An acidic helix, a strand bearing both arginines and hydrophobic side chains, and a proline-containing loop lie together on the surface of a bacterial DUF4911 domain-containing protein. An antibody Fv covering this site must accommodate both signs of charge and compensate polar groups for the water they lose. All structures and binding outcomes described here are computed rather than measured.

Target sequence: MPVPLPTIDDDALVWRRIRVPERDVGFVRGVLEASEGLACMFAEKGGDLMLVSPSSQEQRLDEVIDDLRVELGAIVTERGANGGRKREPSSDGHA

Starting Fv: VH: QVQLVQSGAEVKKPGASVKVSCKASGYTFTFGLNSWVRQAPGQGLEWMGVINQSRRTKYAQKLQGRVTMTTDTSTSTAYMELRSLRSDDTAVYYCARDDYGAPEVWGQGTTVTVSS VL: DIQMTQSPSSLSASVGDRVTITCRASEDIDWSLSWYQQKPGKAPKLLIYAATRLFTGVPSRFSGSGSGTDFTLTISSLQPEDFATYYCQQSYGETTFGQGTKLEIK

The two are predicted to dock like this:
Amino acid sequence: MPVPLPTIDDDALVWRRIRVPERDVGFVRGVLEASEGLACMFAEKGGDLMLVSPSSQEQRLDEVIDDLRVELGAIVTERGANGGRKREPSSDGHA
Amino acid sequence: QVQLVQSGAEVKKPGASVKVSCKASGYTFTFGLNSWVRQAPGQGLEWMGVINQSRRTKYAQKLQGRVTMTTDTSTSTAYMELRSLRSDDTAVYYCARDDYGAPEVWGQGTTVTVSS
Amino acid sequence: DIQMTQSPSSLSASVGDRVTITCRASEDIDWSLSWYQQKPGKAPKLLIYAATRLFTGVPSRFSGSGSGTDFTLTISSLQPEDFATYYCQQSYGETTFGQGTKLEIK
Repeated sequence: MPVPLPTIDDDALVWRRIRVPERDVGFVRGVLEASEGLACMFAEKGGDLMLVSPSSQEQRLDEVIDDLRVELGAIVTERGANGGRKREPSSDGHA
Repeated sequence: QVQLVQSGAEVKKPGASVKVSCKASGYTFTFGLNSWVRQAPGQGLEWMGVINQSRRTKYAQKLQGRVTMTTDTSTSTAYMELRSLRSDDTAVYYCARDDYGAPEVWGQGTTVTVSS
Repeated sequence: DIQMTQSPSSLSASVGDRVTITCRASEDIDWSLSWYQQKPGKAPKLLIYAATRLFTGVPSRFSGSGSGTDFTLTISSLQPEDFATYYCQQSYGETTFGQGTKLEIK
């Protein structure tokens, strides 16, 4: 797991690794700041972003990500649940 | 398995409209993008646009004003309507589903012939 | 629009050959490039996305490299099923495809 998670209910998180054009990282941050309680963003170089969200917000997170994919050409490079207990099965996308 | 099944071939006259359907099975139709790409005979691929499940759209600039993309989540079907058809709109029209990073599931294609 | 230029437009090769196909963008597109394979009468099939990421189920003889403006698709040892037309596609701006590279049996 490349990004440490906050200490909260450890079975209650989901995460998405996305990539956006580097010029758009600030826009994504703004969207998340305006979206109270949706996700925390951890950014690396090249527009590589980790979004961490309570599992109760998973549908809303995916809707926002899909809007970003339309608007910015964002891609989802990895997804799952993260916490001290277990991780949802993942693959390199679709089987 | 995820499959996309498109409506059948169409023959249209210039000035008409066409609406192509793309029915998904094997996936929940609540997230992800539906892209539309066309290919004229003997030519390369041309992106037409994209729609997500919140019905946010982005269309190719050259088609803006002539194309509408919609979805019907109750039937897991995406639609693309192209209006004011011209002979150079003759092509195979593909829908594609993109859940993560790029269009990974493609429909079989719908041939639209615009005869002058 | 961002123009994507593929090289070569066509090539002939033998089974077992190593093949490279290049794609050049008219401006810096970062990593926002995908590669597709298409056989006659069939829909395109995704091979590589995000410049270098191999799509699930695609044979490991396919690989992608590059960033910025210059990108390469490599097939390390051609198989009979690899003869097809290959397209690159960028999504940094409004999505555009390269003109295609036709790979034929020698």

Numbering is sequential along each chain, not by an antibody scheme, and residues marked heavy or light belong to the binder. Initially, the heavy chain meets the target helix from Asp62 to Glu71 and the strand at Val76, while the light chain covers the Arg19 to Arg23 region, Ile75 and Thr77. Each step modifies the best design so far, called the current lead.

## Step 1: heavy F31T

Heavy Phe31, in CDR-H1, rests against target Asp62 and Glu63. The F31T variant, modelled in complex with the target, is seemingly no different as a binder from the starting design, which remains the lead. Threonine only grazes Asp62 and Asp66, suggesting that the phenyl ring contributes little against these carboxylates.

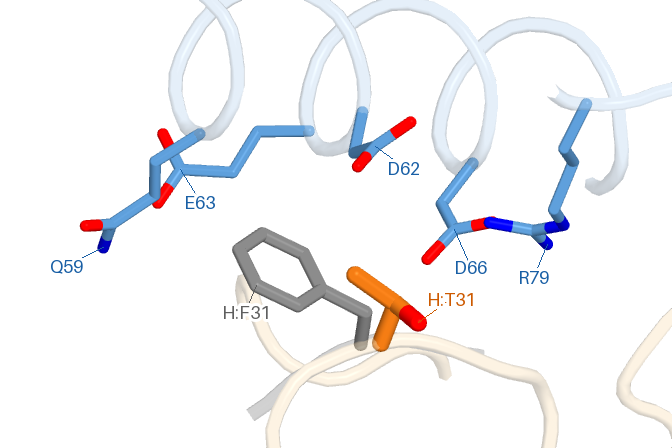
Heavy F31T near target Asp62, Glu63 and Asp66, with the old side chain gray, the new one orange and target residues blue. These views use one predicted model apiece and draw its polar contacts as dashes; the text follows the consensus of the predictions, so the two can differ.

## Step 2: heavy Y100R and light D30I

Heavy Tyr100, in CDR-H3, shares a backbone hydrogen bond with target Val76 and lies against Arg79 and Gly93. Light Asp30, in CDR-L1, skims target Pro21, Glu22 and Gly46. With both substitutions, binding is expected to decrease relative to the current lead, and the pair is dropped.

Light Ile30 reaches target Arg19, but heavy Arg100 loses the Val76 bond and sits close to Arg79. Charge repulsion plausibly contributes, though neither substitution is isolated.

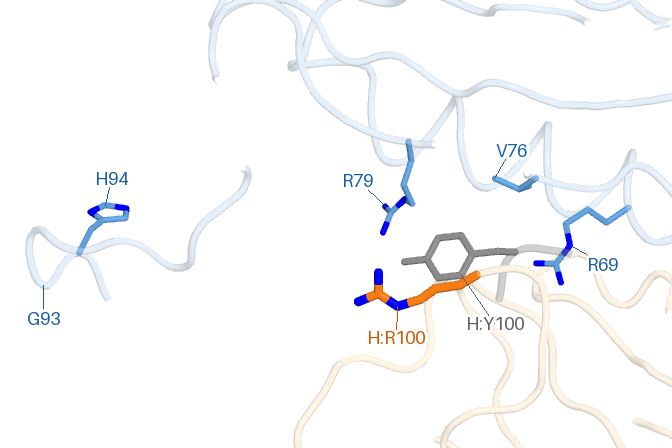
Heavy Y100R with target Arg69, Val76 and Arg79.

## Step 3: light T56E

Light Thr56, in CDR-L2, brushes Gly93 and His94 in the target's tail. The T56E interaction is predicted to keep the strength of the current lead, which stands. The pose shifts and glutamate finds no lasting partner, consistent with a peripheral position.

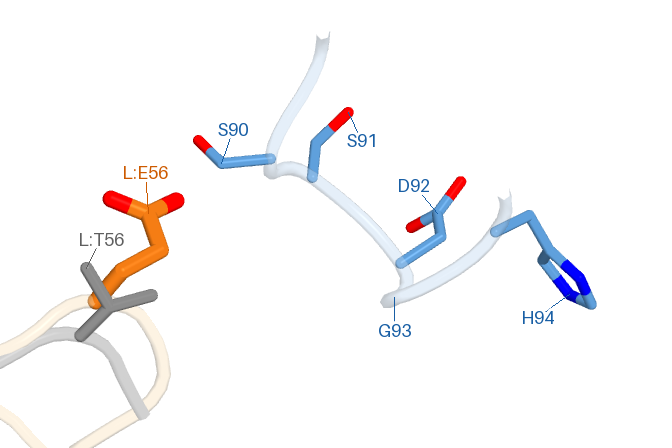
Light T56E with target residues Ser90 to His94.

## Step 4: heavy V50F and light L54F

Heavy Val50, in CDR-H2, just reaches target Val70, while light Leu54, in CDR-L2, has no persistent contact. Replacing both with phenylalanine weakens predicted affinity, so neither change is kept. Heavy Phe50 presses against Val70 and light Phe54 remains unengaged. These contacts do not explain the loss.

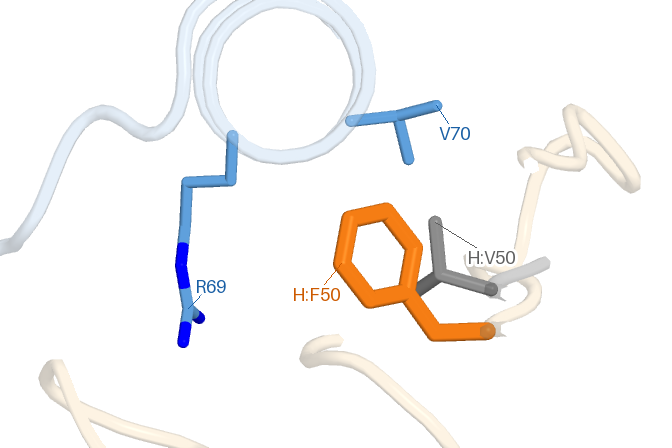
Heavy V50F with target Arg69 and Val70.

## Step 5: heavy Y100H and light Y49R

Histidine replaces heavy Tyr100, the backbone partner of target Val76, and arginine replaces light Tyr49, a framework residue grazing target Ile75. The modelled variant is seemingly a weaker binder than the current lead and is set aside.

Both new residues make only glancing contacts. The Val76 hydrogen bond disappears, as does one from light Trp31 to target Gly46, and either loss may matter.

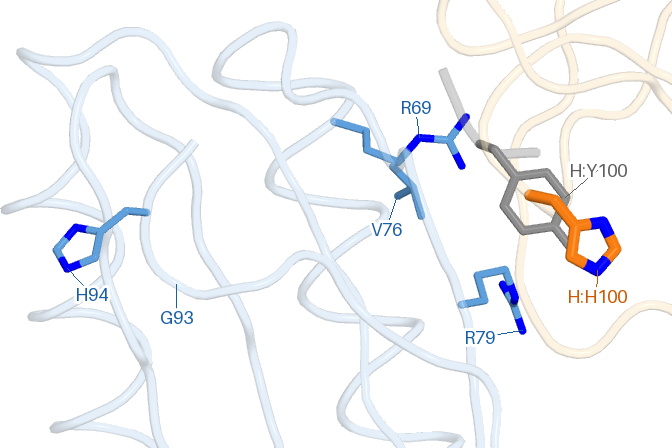
Heavy Y100H with target Arg69, Val76 and Arg79.

## Step 6: light D30E

Light Asp30 lies at the limit of contact with target Pro21, Glu22 and Gly46, and D30E lengthens it by a methylene. Binding is expected to increase, making this variant the current lead.

Light Glu30 settles against Pro21 and Glu22 and hydrogen-bonds to the Glu22 backbone. Since charge is unchanged, reach is the likely explanation: a carboxylate can accept a backbone hydrogen bond even from an acidic residue.

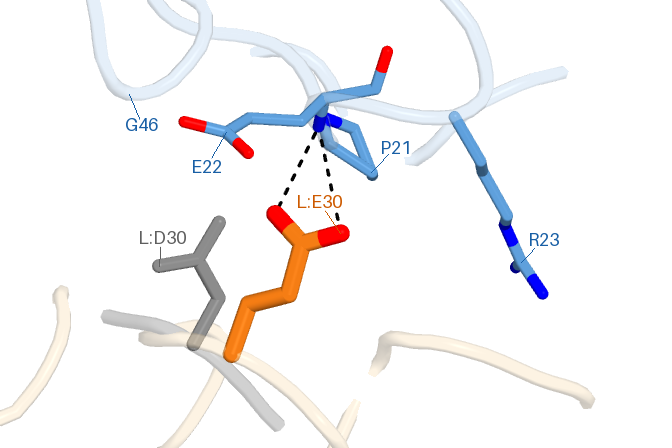
Light D30E with target Pro21, Glu22, Arg23 and Gly46.

## Step 7: heavy G32S and Y100T

Heavy Gly32, in CDR-H1, bonds through its backbone to target Asp66. Heavy Tyr100, still bonded to target Val76, now also leans on Arg79 and Pro89. The doubly substituted variant holds about the computed strength of the current lead and is not adopted.

Heavy Ser32 loses the Asp66 bond, while Thr100 preserves the Val76 bond without the ring's packing. The backbone at heavy position 100 may therefore matter more than the ring.

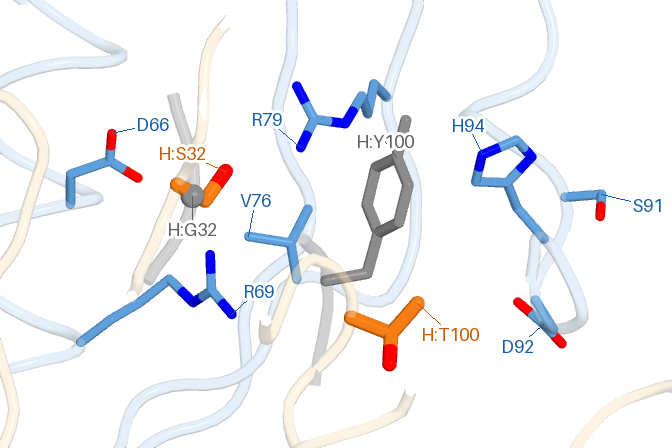
Heavy Y100T and G32S with target Asp66, Arg69, Val76 and Arg79.

## Step 8: heavy N52A and Y100G

Heavy Asn52, in CDR-H2, hydrogen-bonds to target Asp67 and the Asp66 backbone and touches Val70. It becomes alanine, while heavy Tyr100, beside target Val76 and Arg79, becomes glycine. The pair improves predicted affinity and is carried forward.

Heavy Ala52 makes little contact, but Gly100 retains the Val76 bond and adds a backbone bond to target Arg69. Heavy Leu33 and Val50 gain packing against target Asp66 and Val70 respectively, and heavy Ser54 bonds to Asp67. Smaller residues may let the loops seat more closely, though the credit cannot be divided.

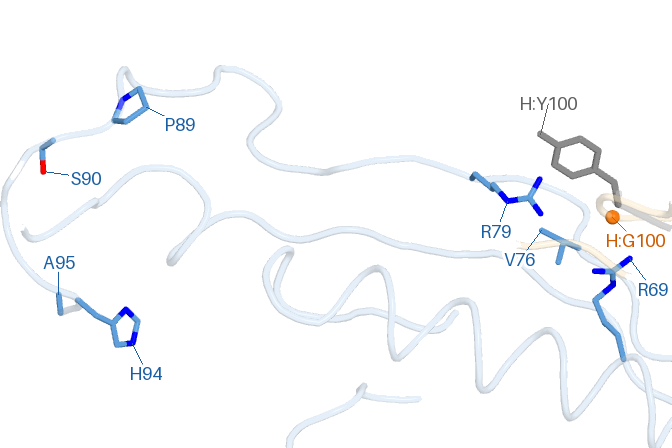
Heavy Y100G with target Arg69, Val76, Arg79 and Pro89.

## Step 9: heavy G101Y and light S32W

Heavy Gly101, in CDR-H3, skims target Arg69, Ile75 and Val76, while light Ser32, in CDR-L1, has no stable target partner. Modelled with both aromatic substitutions, the Fv is seemingly a far weaker binder, and the current lead stands.

Heavy Tyr101 meets Ile75, and light Trp32 spreads over target Arg19 to Pro21, Gly73 and Ala74. Light Glu30, however, loses its Pro21 contact and Glu22 bond, so the added bulk may displace better interactions.

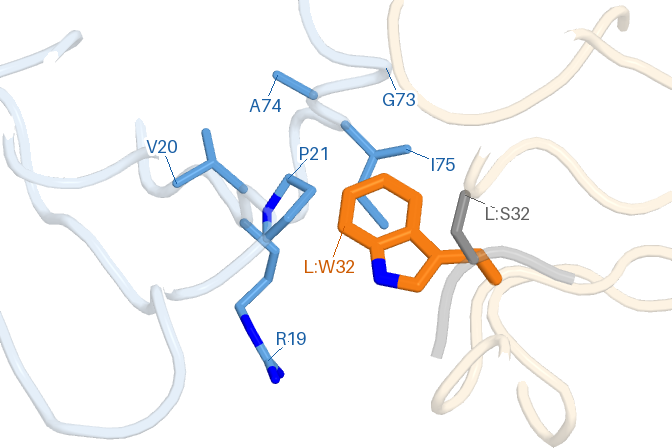
Light S32W with target Arg19 to Pro21 and Gly73 to Ile75.

## Step 10: heavy R56A and light S32W

Heavy Arg56, in CDR-H2, forms salt bridges with target Asp67 and Glu71 and lies across Val70. It becomes alanine, and the unengaged light Ser32 becomes tryptophan. Binding is expected to fall far below that of the current lead, and both are discarded.

Heavy Ala56 keeps only the Val70 contact, while light Trp32 again covers target Arg19 to Pro21. The pose shifts, heavy Gly32 loses its bond, and light Glu30 approaches the like charge of target Glu22. Lost salt bridges and crowding could both contribute.

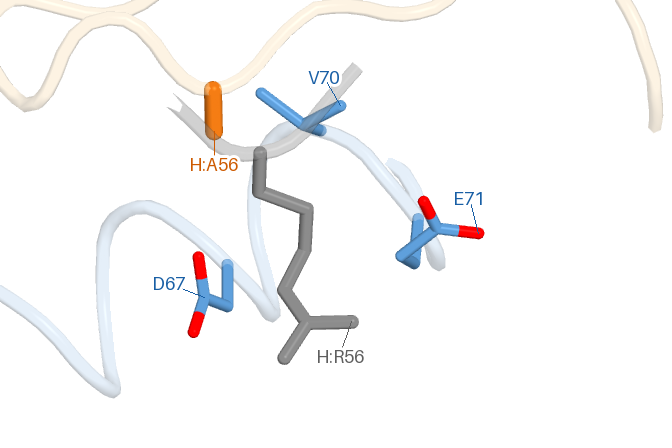
Heavy R56A with target Asp67, Val70 and Glu71.

## Step 11: heavy F31Y and S54T

In the current lead, heavy Phe31 contacts target Asp62 and Arg79, and heavy Ser54, in CDR-H2, hydrogen-bonds to Asp67. With F31Y and S54T, the interaction is predicted to gain strength, and both join the lead.

Heavy Tyr31 keeps the same partners. Thr54 preserves the hydrogen bond and adds packing against target Glu63 and Asp67. Its extra methyl group offers a plausible explanation, but the tyrosine hydroxyl may also suit its charged surroundings.

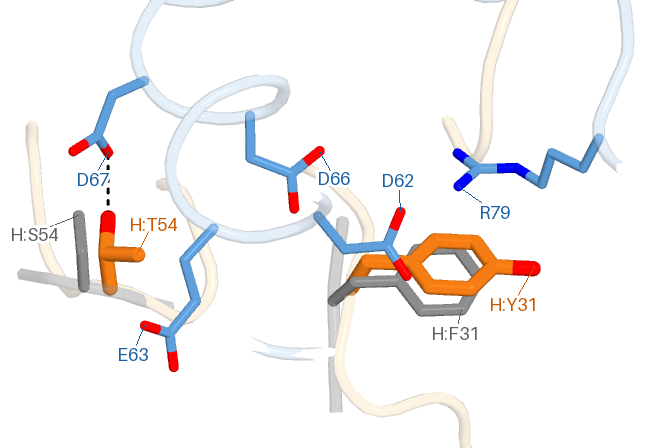
Heavy F31Y and S54T with target Asp62, Glu63, Asp67 and Arg79.

## Step 12: light S32W

Light Ser32, still without a regular target contact, is now replaced alone. S32W sharply weakens predicted affinity and is rejected.

The indole touches target Arg19 to Pro21 and Gly73 to Ile75, but the pose moves and light Glu30 loses its hold on Pro21 and Glu22. Tryptophan appears to act as a wedge. It could account for much of the decline in steps 9 and 10, leaving the effects of heavy G101Y and R56A uncertain.

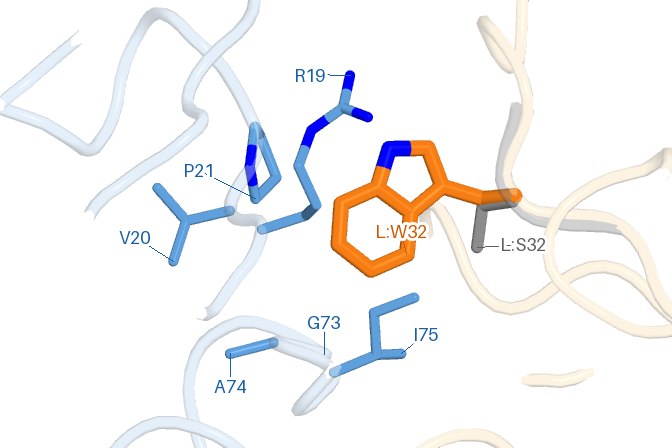
Light S32W, with the old binder laid onto the new pose, near target Arg19 to Pro21 and Gly73 to Ile75.

## Step 13: heavy Y31W and G100P

Heavy Tyr31 rests on target Asp62 and Arg79, while heavy Gly100 makes backbone bonds to Arg69 and Val76. The modelled double variant is seemingly a weaker binder than the current lead, which is retained.

Heavy Trp31 exchanges Arg79 for Asp66, and Pro100 touches Arg69 and Val76 without bonding to either. Proline lacks an amide hydrogen and restricts the backbone, a likely cost, although the tryptophan may share responsibility.

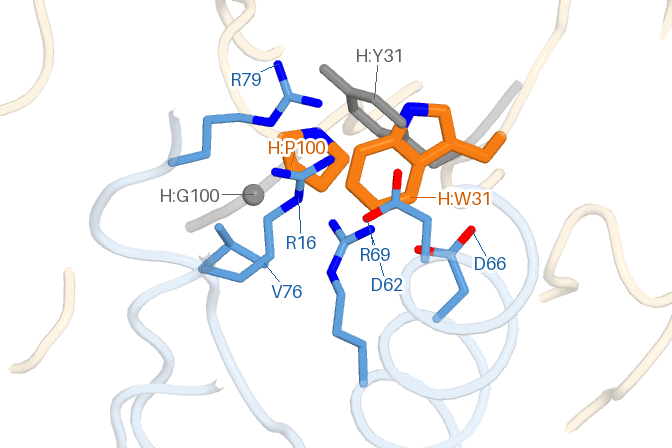
Heavy Y31W and G100P with target Asp62, Asp66, Arg69, Val76 and Arg79.

## Step 14: heavy G32N and R56W

Both positions face the target helix, heavy Gly32 bonding to Asp66 and heavy Arg56 pairing with Asp67 and Glu71. Once both are substituted, binding is expected to decrease greatly, and the current lead stays. The variant cannot be placed reliably on the target, so disruption of those interactions remains a conjecture.

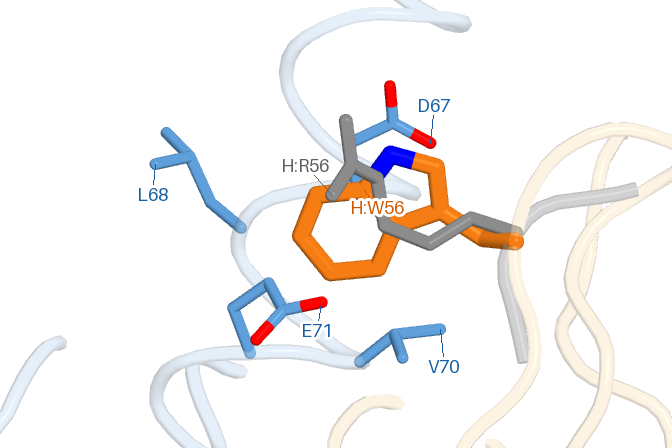
Heavy R56W, with the variant laid onto the earlier design's pose, near target Asp67, Val70 and Glu71.

## Step 15: heavy V50I and T54H

Heavy Val50 contacts target Val70, while heavy Thr54 lies against Glu63 and bonds to Asp67. With V50I and T54H, the computed interaction is about as strong as before, and the lead is unchanged.

Heavy Ile50 still meets Val70. His54 keeps the Asp67 bond and trades packing there for a bond to the Glu63 backbone, apparently an even exchange.

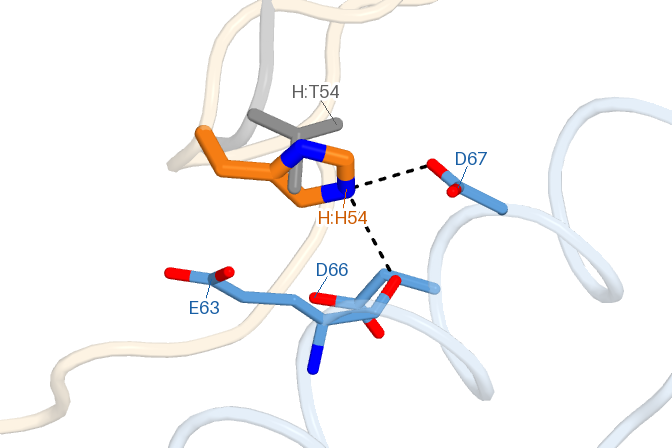
Heavy T54H with target Glu63, Asp66 and Asp67.

## Step 16: heavy G32E

Heavy Gly32, whose backbone bonds to target Asp66, becomes glutamate. The substitution lowers predicted affinity and is not kept.

Heavy Glu32 merely brushes Asp66 and Arg69. The bond is gone, along with packing by heavy Leu33 on Asp66 and Thr54 on Asp67. Serine also loses this bond in step 7 without a net penalty for that pair, so glutamate's size or charge beside the acidic helix probably matters too.

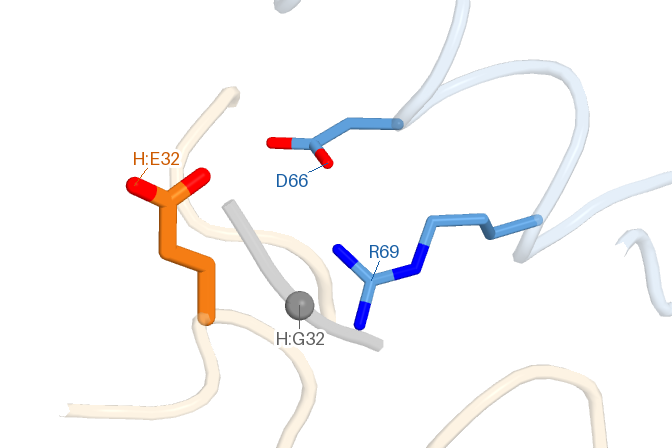
Heavy G32E with target Asp66 and Arg69.

## The resulting design

The best design is that of step 11, carrying heavy F31Y, N52A, S54T and Y100G with light D30E. It is predicted to bind far better than the starting Fv, and its interface is modelled with confidence.

Final Fv: VH: QVQLVQSGAEVKKPGASVKVSCKASGYTFTYGLNSWVRQAPGQGLEWMGVIAQTRRTKYAQKLQGRVTMTTDTSTSTAYMELRSLRSDDTAVYYCARDDGGAPEVWGQGTTVTVSS VL: DIQMTQSPSSLSASVGDRVTITCRASEDIEWSLSWYQQKPGKAPKLLIYAATRLFTGVPSRFSGSGSGTDFTLTISSLQPEDFATYYCQQSYGETTFGQGTKLEIK

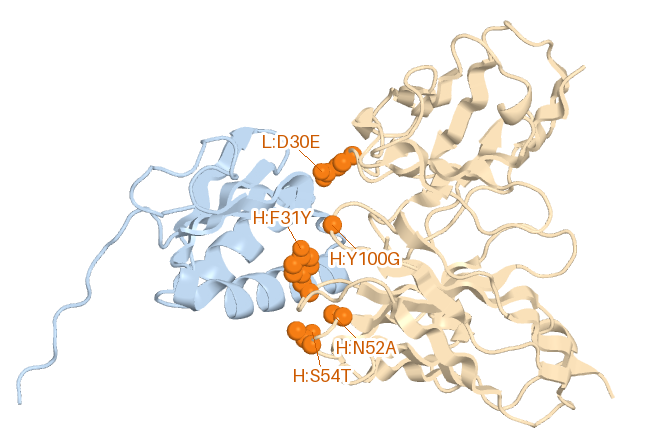
The final complex, with the target pale blue, the binder pale orange and side chains that differ from the start as orange spheres.

## What the site asks of a binder

Along the acidic helix, the predictions favor a hydrogen-bonding threonine or histidine at heavy position 54, accompanied by heavy Tyr31, Gly32 and a small Ala52. Heavy Arg56 pairs with target Asp67 and Glu71, although its contribution is never isolated. Aliphatic residues at heavy positions 33 and 50 cover target Val70, and heavy Asp98 answers the charge of Arg69.

At the strand, they favor a residue at heavy position 100 that preserves the backbone bond to target Val76, as glycine, threonine and tyrosine do. Around target Pro21, they favor the reach of light Glu30, alongside the aromatic packing of light Trp31 and Tyr92 and a small light Ser32.

The clearest things to avoid are tryptophan at light position 32 and glutamate at heavy position 32. Arginine, histidine and proline at heavy position 100 are also suspect, though each appears only in a pair. Overall, the predictions favor a close fit that preserves backbone hydrogen bonds over added bulk that displaces them.